Q: The target is acylphosphatase, a small enzyme that hydrolyzes acyl phosphates, and the binder is a 90-residue minibinder.

Target sequence: MPTARFIVSGRVQGVFYRASTHGQALALGVAGHARNRPDGSVEVLACGTAEALDALERWLHQGPSAARVETVSREDLPEQDLHGFHTG

Starting binder: MNFSPEHRAVIRRIKGSPFLERVFRLLMRLRRKLSNAQSIALMQRLLEREVRKELKRRGIKASEDTVHDLAEEIGAKLAERVLEAYKAAQ

The two are predicted to dock like this:
């Protein structure tokens, strides 16, 4: 399956960004994880169809209402076969 | 997220209380009225209130950022549980 890593910067920790990303991933059929980084950003690893990854990327620019997203960077990775979506 | 020993004590206290189960039950009662986003927002508000209460009881001063971080740490598994339960109900 297509696979990408996103790094999300801004006011994205302490606002349940990871949990909200989990909800979007479930709706889109995307596997992977969302993890807080020490620098205040959130790492999202996502595995799914190209269309699902593009839709997730669009949502990541918005985030939950409490978030203030400044940047979303995307790195495409070799295809993987991941199951489930995890936070932490 | 690395928390100080006193902040970890707050986390353990709230996780060891009936609070999280009470919030879960509330969100299940409201699942037909709230979106996933609204449920997460309500959970955050309730968790932050509980964190502030526990910090005050212990005499611990904390920034708003620390309150937010504690609430998110405490509620991460609850958020997963709620979202999975909503998915299962469809």
């Amino acid at each position: 399956m297509p696979t990408a890593r996103f790094i999300v910067s801004g006011r994205v920790q302490g606002v349940f960004y990871r949990a909200s990303t989990h909800g979007q991933a479930l709706a889109l059929g995307v596997a992977g994880h969302a993890r807080n980084r020490p620098d205040g950003s959130v790492e999202v690893l996502a595995c799914g169809t190209a269309e699902a990854l593009d839709a997730l990327e669009r949502w990541l620019h918005q985030g939950p209402s409490a978030a203030r997203v400044e940047t979303v960077s995307r790195e495409d990775l070799p295809e993987q076969d991941l199951h489930g979506f995890h936070t932490g | 997220m690395n928390f100080s020993p006193e902040h970890r004590a707050v986390i353990r206290r709230i996780k060891g209380s009936p609070f999280l189960e009470r919030v879960f039950r509330l969100l299940m009662r409201l699942r037909r009225k709230l979106s996933n986003a609204q449920s997460i927002a309500l959970m955050q508000r309730l968790l932050e209130r509980e964190v502030r209460k526990e910090l005050k009881r212990r005499g611990i001063k904390a920034s708003e950022d620390t309150v937010h971080d504690l609430a998110e740490e405490i509620g991460a598994k609850l958020a997963e549980r709620v979202l999975e339960a909503y998915k299962a109900a469809q």

Where do the two meet?

A: The site includes a target loop carrying Arg11, Gln13, Gly14, Val15 and Phe16, and the helix that follows, from Tyr17 to Leu26. The binder faces it with its third and fourth helices. Every structure here, and every gain, loss or lack of change, is computed rather than measured.

Q: Are glutamine in place of Ala71 and aspartate in place of Glu72 likely to make the binder stickier?

A: No, likely far less sticky. On the fourth helix, Glu72 hydrogen-bonds to the backbone of target Gly14 and Phe16 and forms a salt bridge with target Arg18, while Ala71 grazes that phenylalanine. The variant cannot be placed reliably. Aspartate may be too short, or glutamine too bulky, but this step cannot separate them.

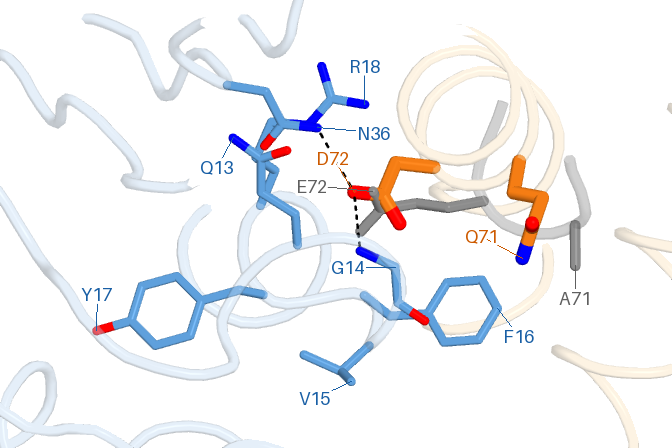
Glutamine in place of Ala71 and aspartate in place of Glu72 near target Gly14, Phe16 and Arg18, with old side chains gray, new ones orange and target residues blue. Dashes in these pictures mark polar contacts in a single prediction; the discussion ignores those that don't recur across predictions.

Q: I'm planning on valine in place of Gly75. What happens to binding?

A: Predicted binding drops sharply. Gly75, on the fourth helix, lightly touches target Phe16, and with valine no dependable complex emerges. There is probably little room for a side chain beside that ring.

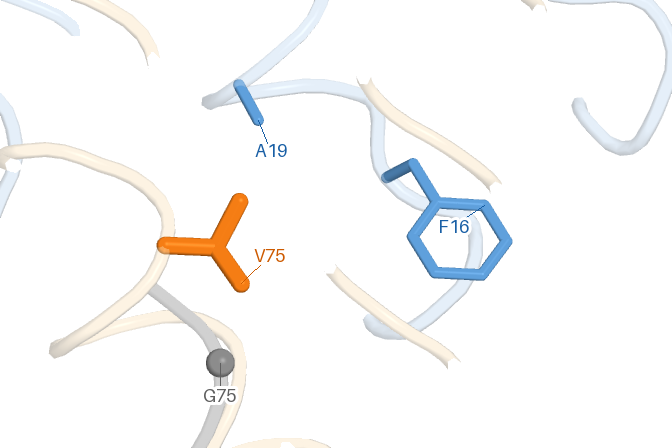
Valine in place of Gly75, near target Phe16 and Ala19.

Q: What's the likely effect of aspartate in place of Glu80 with tyrosine in place of Leu83?

A: Likely a loss in binding. Both original residues rest against target His22, and Leu83 also meets target Gly23. The variant's placement is uncertain, so neither the shorter acid nor the larger ring can be singled out.

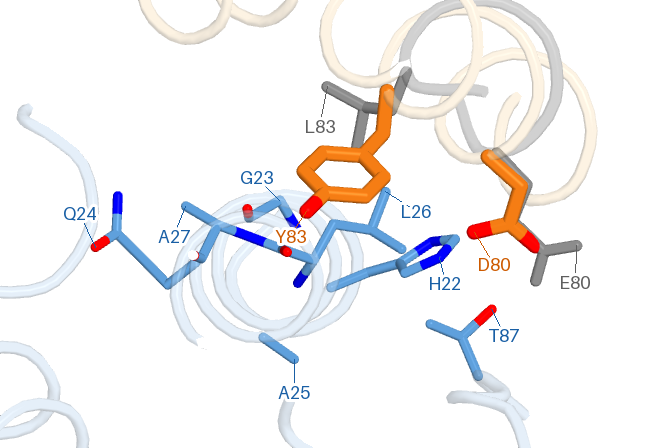
Aspartate in place of Glu80 and tyrosine in place of Leu83, overlaid on the earlier pose near target His22, Gly23 and Leu26.

Q: Is leucine in place of Met43 something I'd regret ordering?

A: Not really; predicted binding is about the same. Either hydrophobic side chain just brushes target Phe16 from the third helix. A salt bridge appears between binder Asp69 and target Arg11, without evident benefit. The start remains the best design so far.

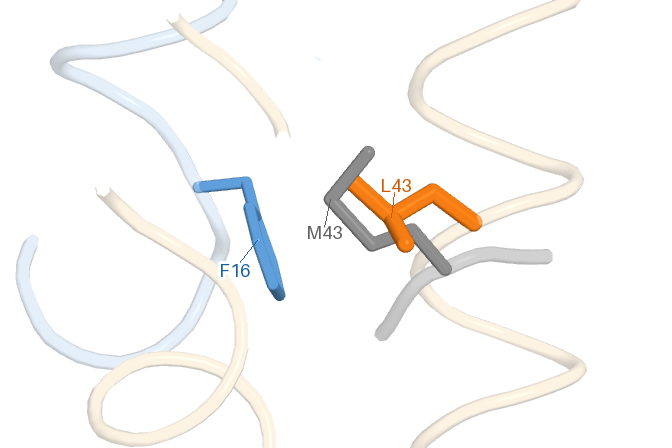
Leucine in place of Met43, beside target Phe16.

Q: Are serine in place of His68 and tyrosine in place of Asp69 likely to make it stickier?

A: Yes, likely stickier. On the fourth helix, serine gives up most of the histidine's contact with target Gly14. But where Asp69 hardly reaches target Gln13 and Gly14, tyrosine lies against both and hydrogen-bonds to the glutamine. That may explain the gain, though the mutations come together. Both carry forward into the best design so far.

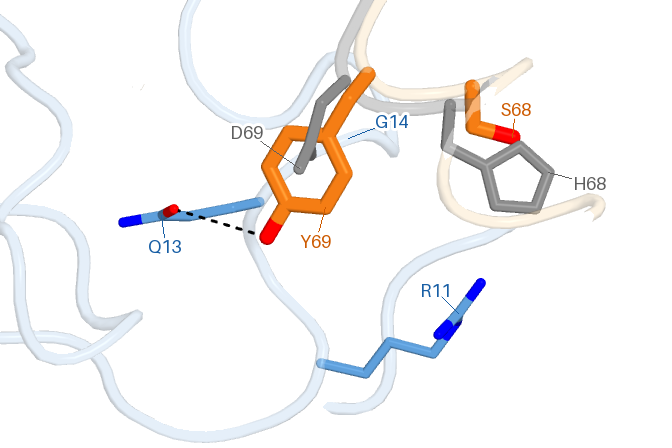
Serine in place of His68 and tyrosine in place of Asp69, near target Arg11, Gln13 and Gly14.

Q: Suppose I add isoleucine in place of Gln44. What happens to binding?

A: It is predicted to stay put. Both residues sit against target Phe16 from the third helix. Elsewhere some contacts form and others lapse, apparently balancing out. Gln44 stays.

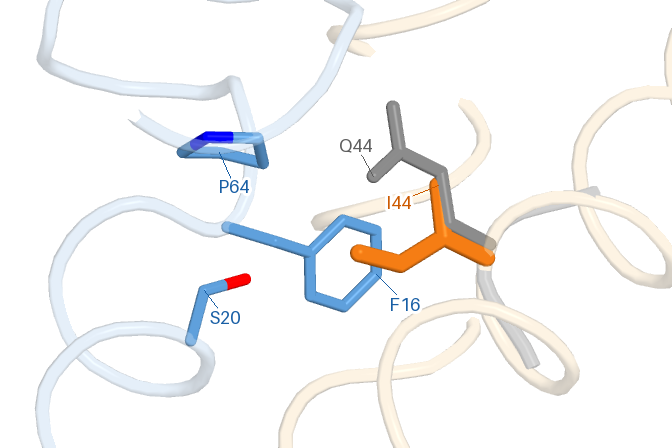
Isoleucine in place of Gln44 near target Phe16 and Ser20, with the old binder overlaid on the new pose.

Q: What's the likely effect of putting histidine back in place of Ser68?

A: Likely no real change. Histidine lies closer against target Gly14 and hydrogen-bonds to target Arg11, to no clear advantage. This suggests that binder Tyr69 supplies the earlier gain. Ser68 is kept.

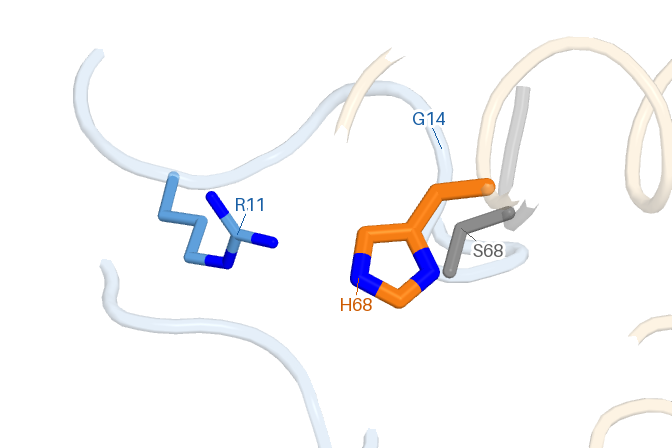
Histidine in place of Ser68, near target Arg11 and Gly14.

Q: Would I regret ordering isoleucine in place of Leu47 with arginine in place of Leu83?

A: Probably; predicted binding gets much worse. Leu47 presses on target Phe16, and Leu83 on target His22 and Gly23, whereas the variant has no trustworthy arrangement. Altered branching beside the ring or a charge against the target helix could each be responsible.

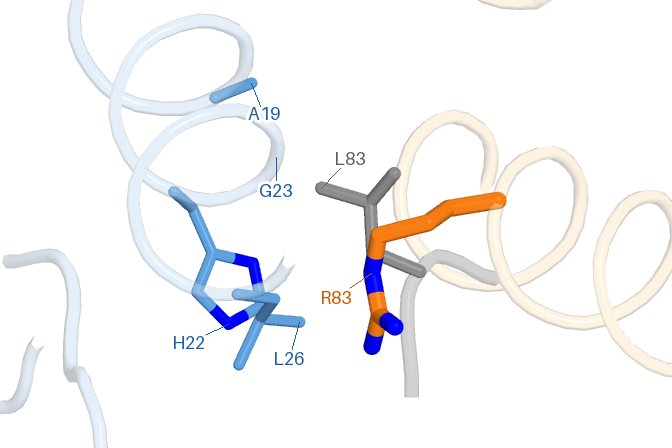
Arginine in place of Leu83, near target His22, Gly23 and Leu26.

Q: Is tryptophan in place of Gln44 likely to make it stickier?

A: No, likely far less sticky. Tryptophan keeps glutamine's contact with target Phe16 and adds target Val15 and Ala66, but binder Leu83 loses target Gly23. Since isoleucine is tolerated here, size seems the trouble: the big ring may shift the binder's seating.

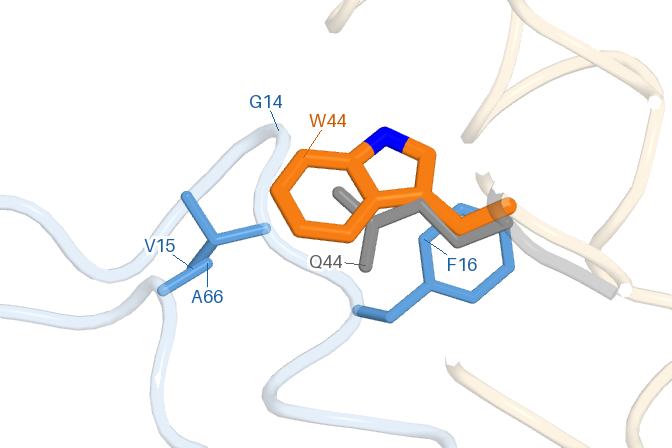
Tryptophan in place of Gln44, near target Val15, Phe16 and Ala66.

Q: I'm considering leucine in place of Ala71. What happens to binding?

A: It is expected to decrease. Leucine meets target Phe16 more fully than alanine does, but binder Leu47 loses its own contact with that ring. The two leucines may compete for space.

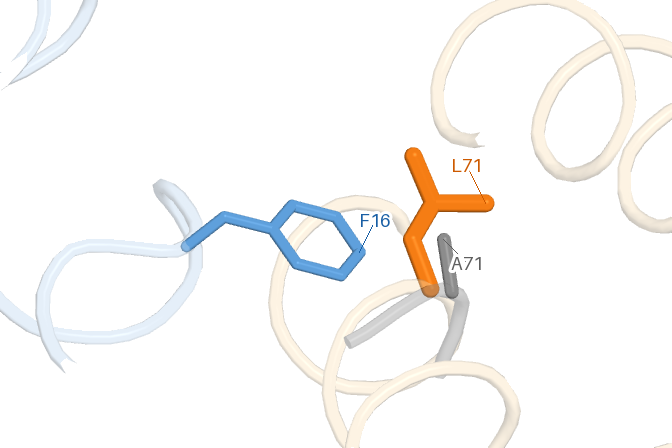
Leucine in place of Ala71, beside target Phe16.

Q: What's the likely effect of phenylalanine in place of Tyr69 with lysine in place of Glu72?

A: Likely a large loss, with no reliable bound structure. Phenylalanine lacks the hydroxyl to hydrogen-bond with target Gln13. Lysine cannot accept hydrogen bonds from the loop backbone as glutamate can, and would bring positive charge toward target Arg18. Both steps that replace Glu72 fare badly, though neither isolates it.

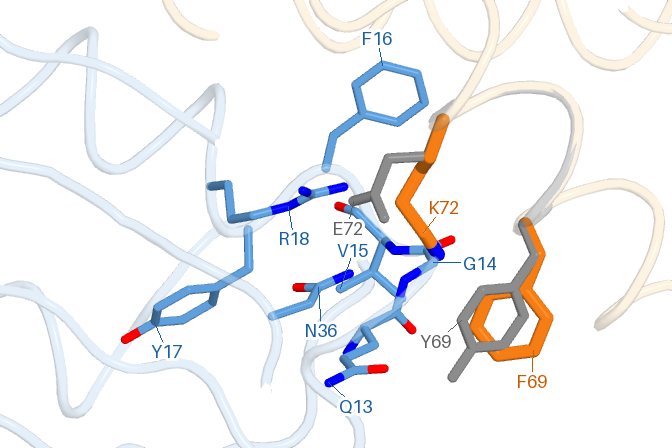
Phenylalanine in place of Tyr69 and lysine in place of Glu72, overlaid on the earlier pose near target Gln13, Phe16 and Arg18.

Q: Is arginine in place of Asp65 something I'd regret?

A: No, it improves predicted binding. On the fourth helix, Asp65 forms a salt bridge with target Arg11. Arginine puts a like charge there instead, yet hydrogen-bonds to the backbone of target Gln13, while binder Glu72 gains a bond to the backbone of target Val15. These bonds plausibly outweigh the repulsion. Arg65 joins the best design so far.

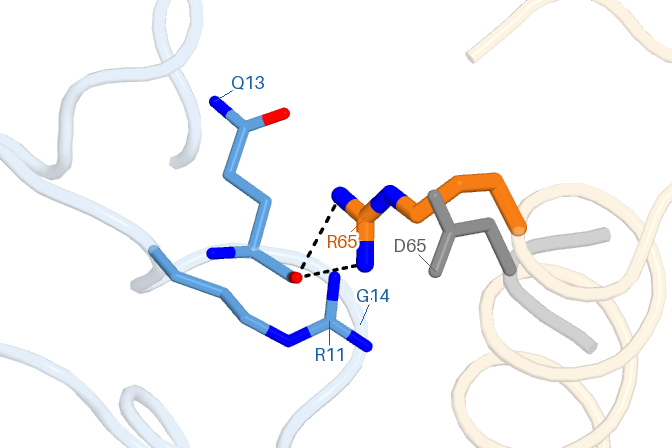
Arginine in place of Asp65, near target Arg11 and Gln13.

Q: Is proline in place of Gly75 likely to make it stickier?

A: No, likely far less sticky. Proline, like glycine, only skims target Phe16. Binder Glu72 loses its bond to target Val15, but other contacts form, so contacts alone don't explain the loss. Proline may distort the helix and, like valine, may fit poorly where glycine sits.

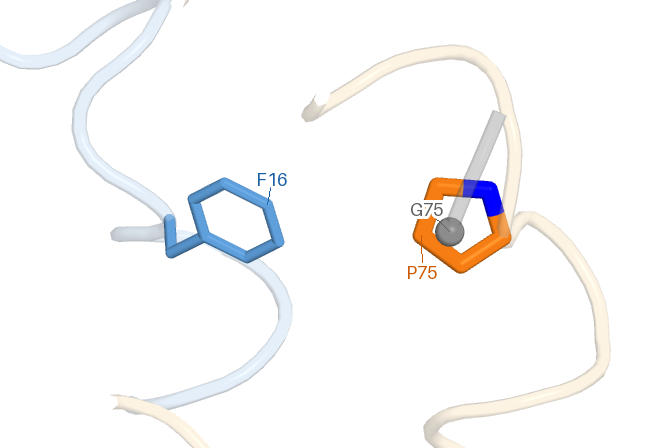
Proline in place of Gly75 beside target Phe16, with the old binder overlaid on the new pose.

Q: If I introduce phenylalanine in place of Asn36, what happens to binding?

A: Predicted binding increases greatly. Binder Asn36, on the third helix, has no lasting contact with the target, while phenylalanine settles against target Gly23. Glycine leaves a helix surface exposed, which a flat ring can plausibly cover. Among other shifts, binder Glu80 now hydrogen-bonds to target His22, and binder Leu83 rests against it. Phe36 carries forward.

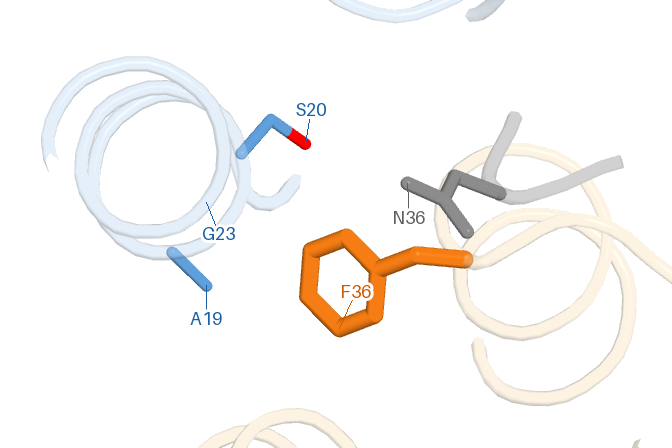
Phenylalanine in place of Asn36, near target Ala19, Ser20 and Gly23.

Q: What's the likely effect of phenylalanine in place of Ile40?

A: Likely a large loss. Ile40, on the third helix, touches target Phe16; phenylalanine does too and also reaches target Ala19. The contacts offer no clear explanation, though crowding is possible.

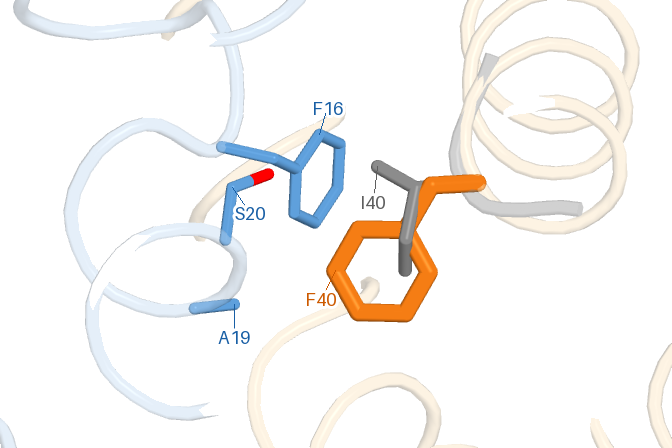
Phenylalanine in place of Ile40, near target Phe16 and Ala19.

Q: Would I regret glutamate in place of Ala76 with histidine in place of Leu83?

A: Probably; modelled binding gets much worse. Ala76 grazes target Phe16, whereas glutamate pairs with target Arg18 and hydrogen-bonds to target Thr87. Histidine keeps leucine's contacts with target Gly23 and Leu26 but loses target His22. Binder Glu80 also loses its bond to that histidine, and binder Leu47 leaves target Phe16. The new polar contacts seem not to repay these losses, and either mutation could be the cause.

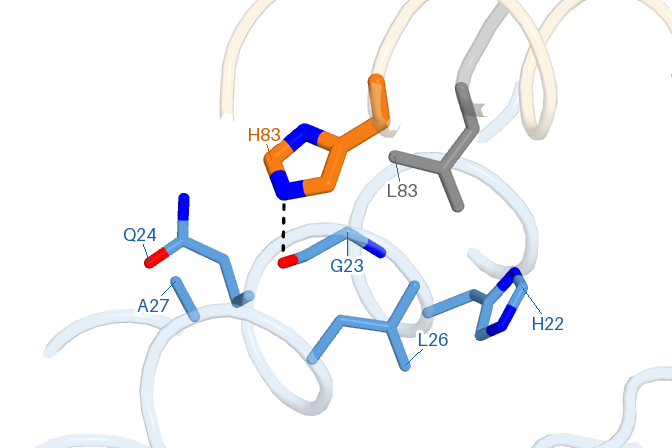
Histidine in place of Leu83, near target His22, Gly23 and Leu26.

Q: Which design comes out best overall?

A: The one with phenylalanine in place of Asn36, arginine in place of Asp65, serine in place of His68 and tyrosine in place of Asp69. It is predicted to bind far better than the start, with a confidently modelled interface.

Its sequence: MNFSPEHRAVIRRIKGSPFLERVFRLLMRLRRKLSFAQSIALMQRLLEREVRKELKRRGIKASERTVSYLAEEIGAKLAERVLEAYKAAQ

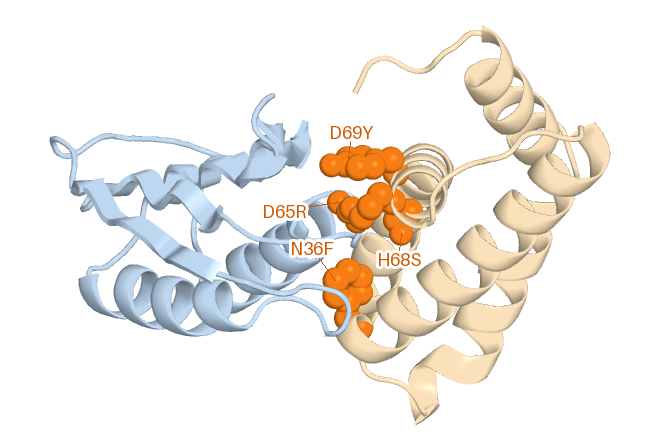
The whole final complex, with the target pale blue, the binder pale orange and side chains that differ from the start as orange spheres.

Q: So what does this target want from a binder?

A: The predictions favor surrounding target Phe16 with moderately sized, mostly hydrophobic side chains: binder Ile40, Met43, Gln44 and Leu47, along with the small Ala79. Leucine at 43 or isoleucine at 44 does about as well, while Ala71 and Gly75 are best left small.

Along the target loop, they favor hydrogen bonds from binder Arg65, Tyr69 and Glu72, the last also pairing with target Arg18. Binder position 68 accepts serine or histidine. Against the target helix, they favor an aromatic ring at binder position 36 over target Gly23, with binder Glu80 and Leu83 retained beside target His22.

They disfavor large aromatics at binder positions 40 and 44, leucine at 71, and valine or proline at 75. Replacing binder Glu72 or Leu83 also looks risky, although that evidence comes only from paired mutations.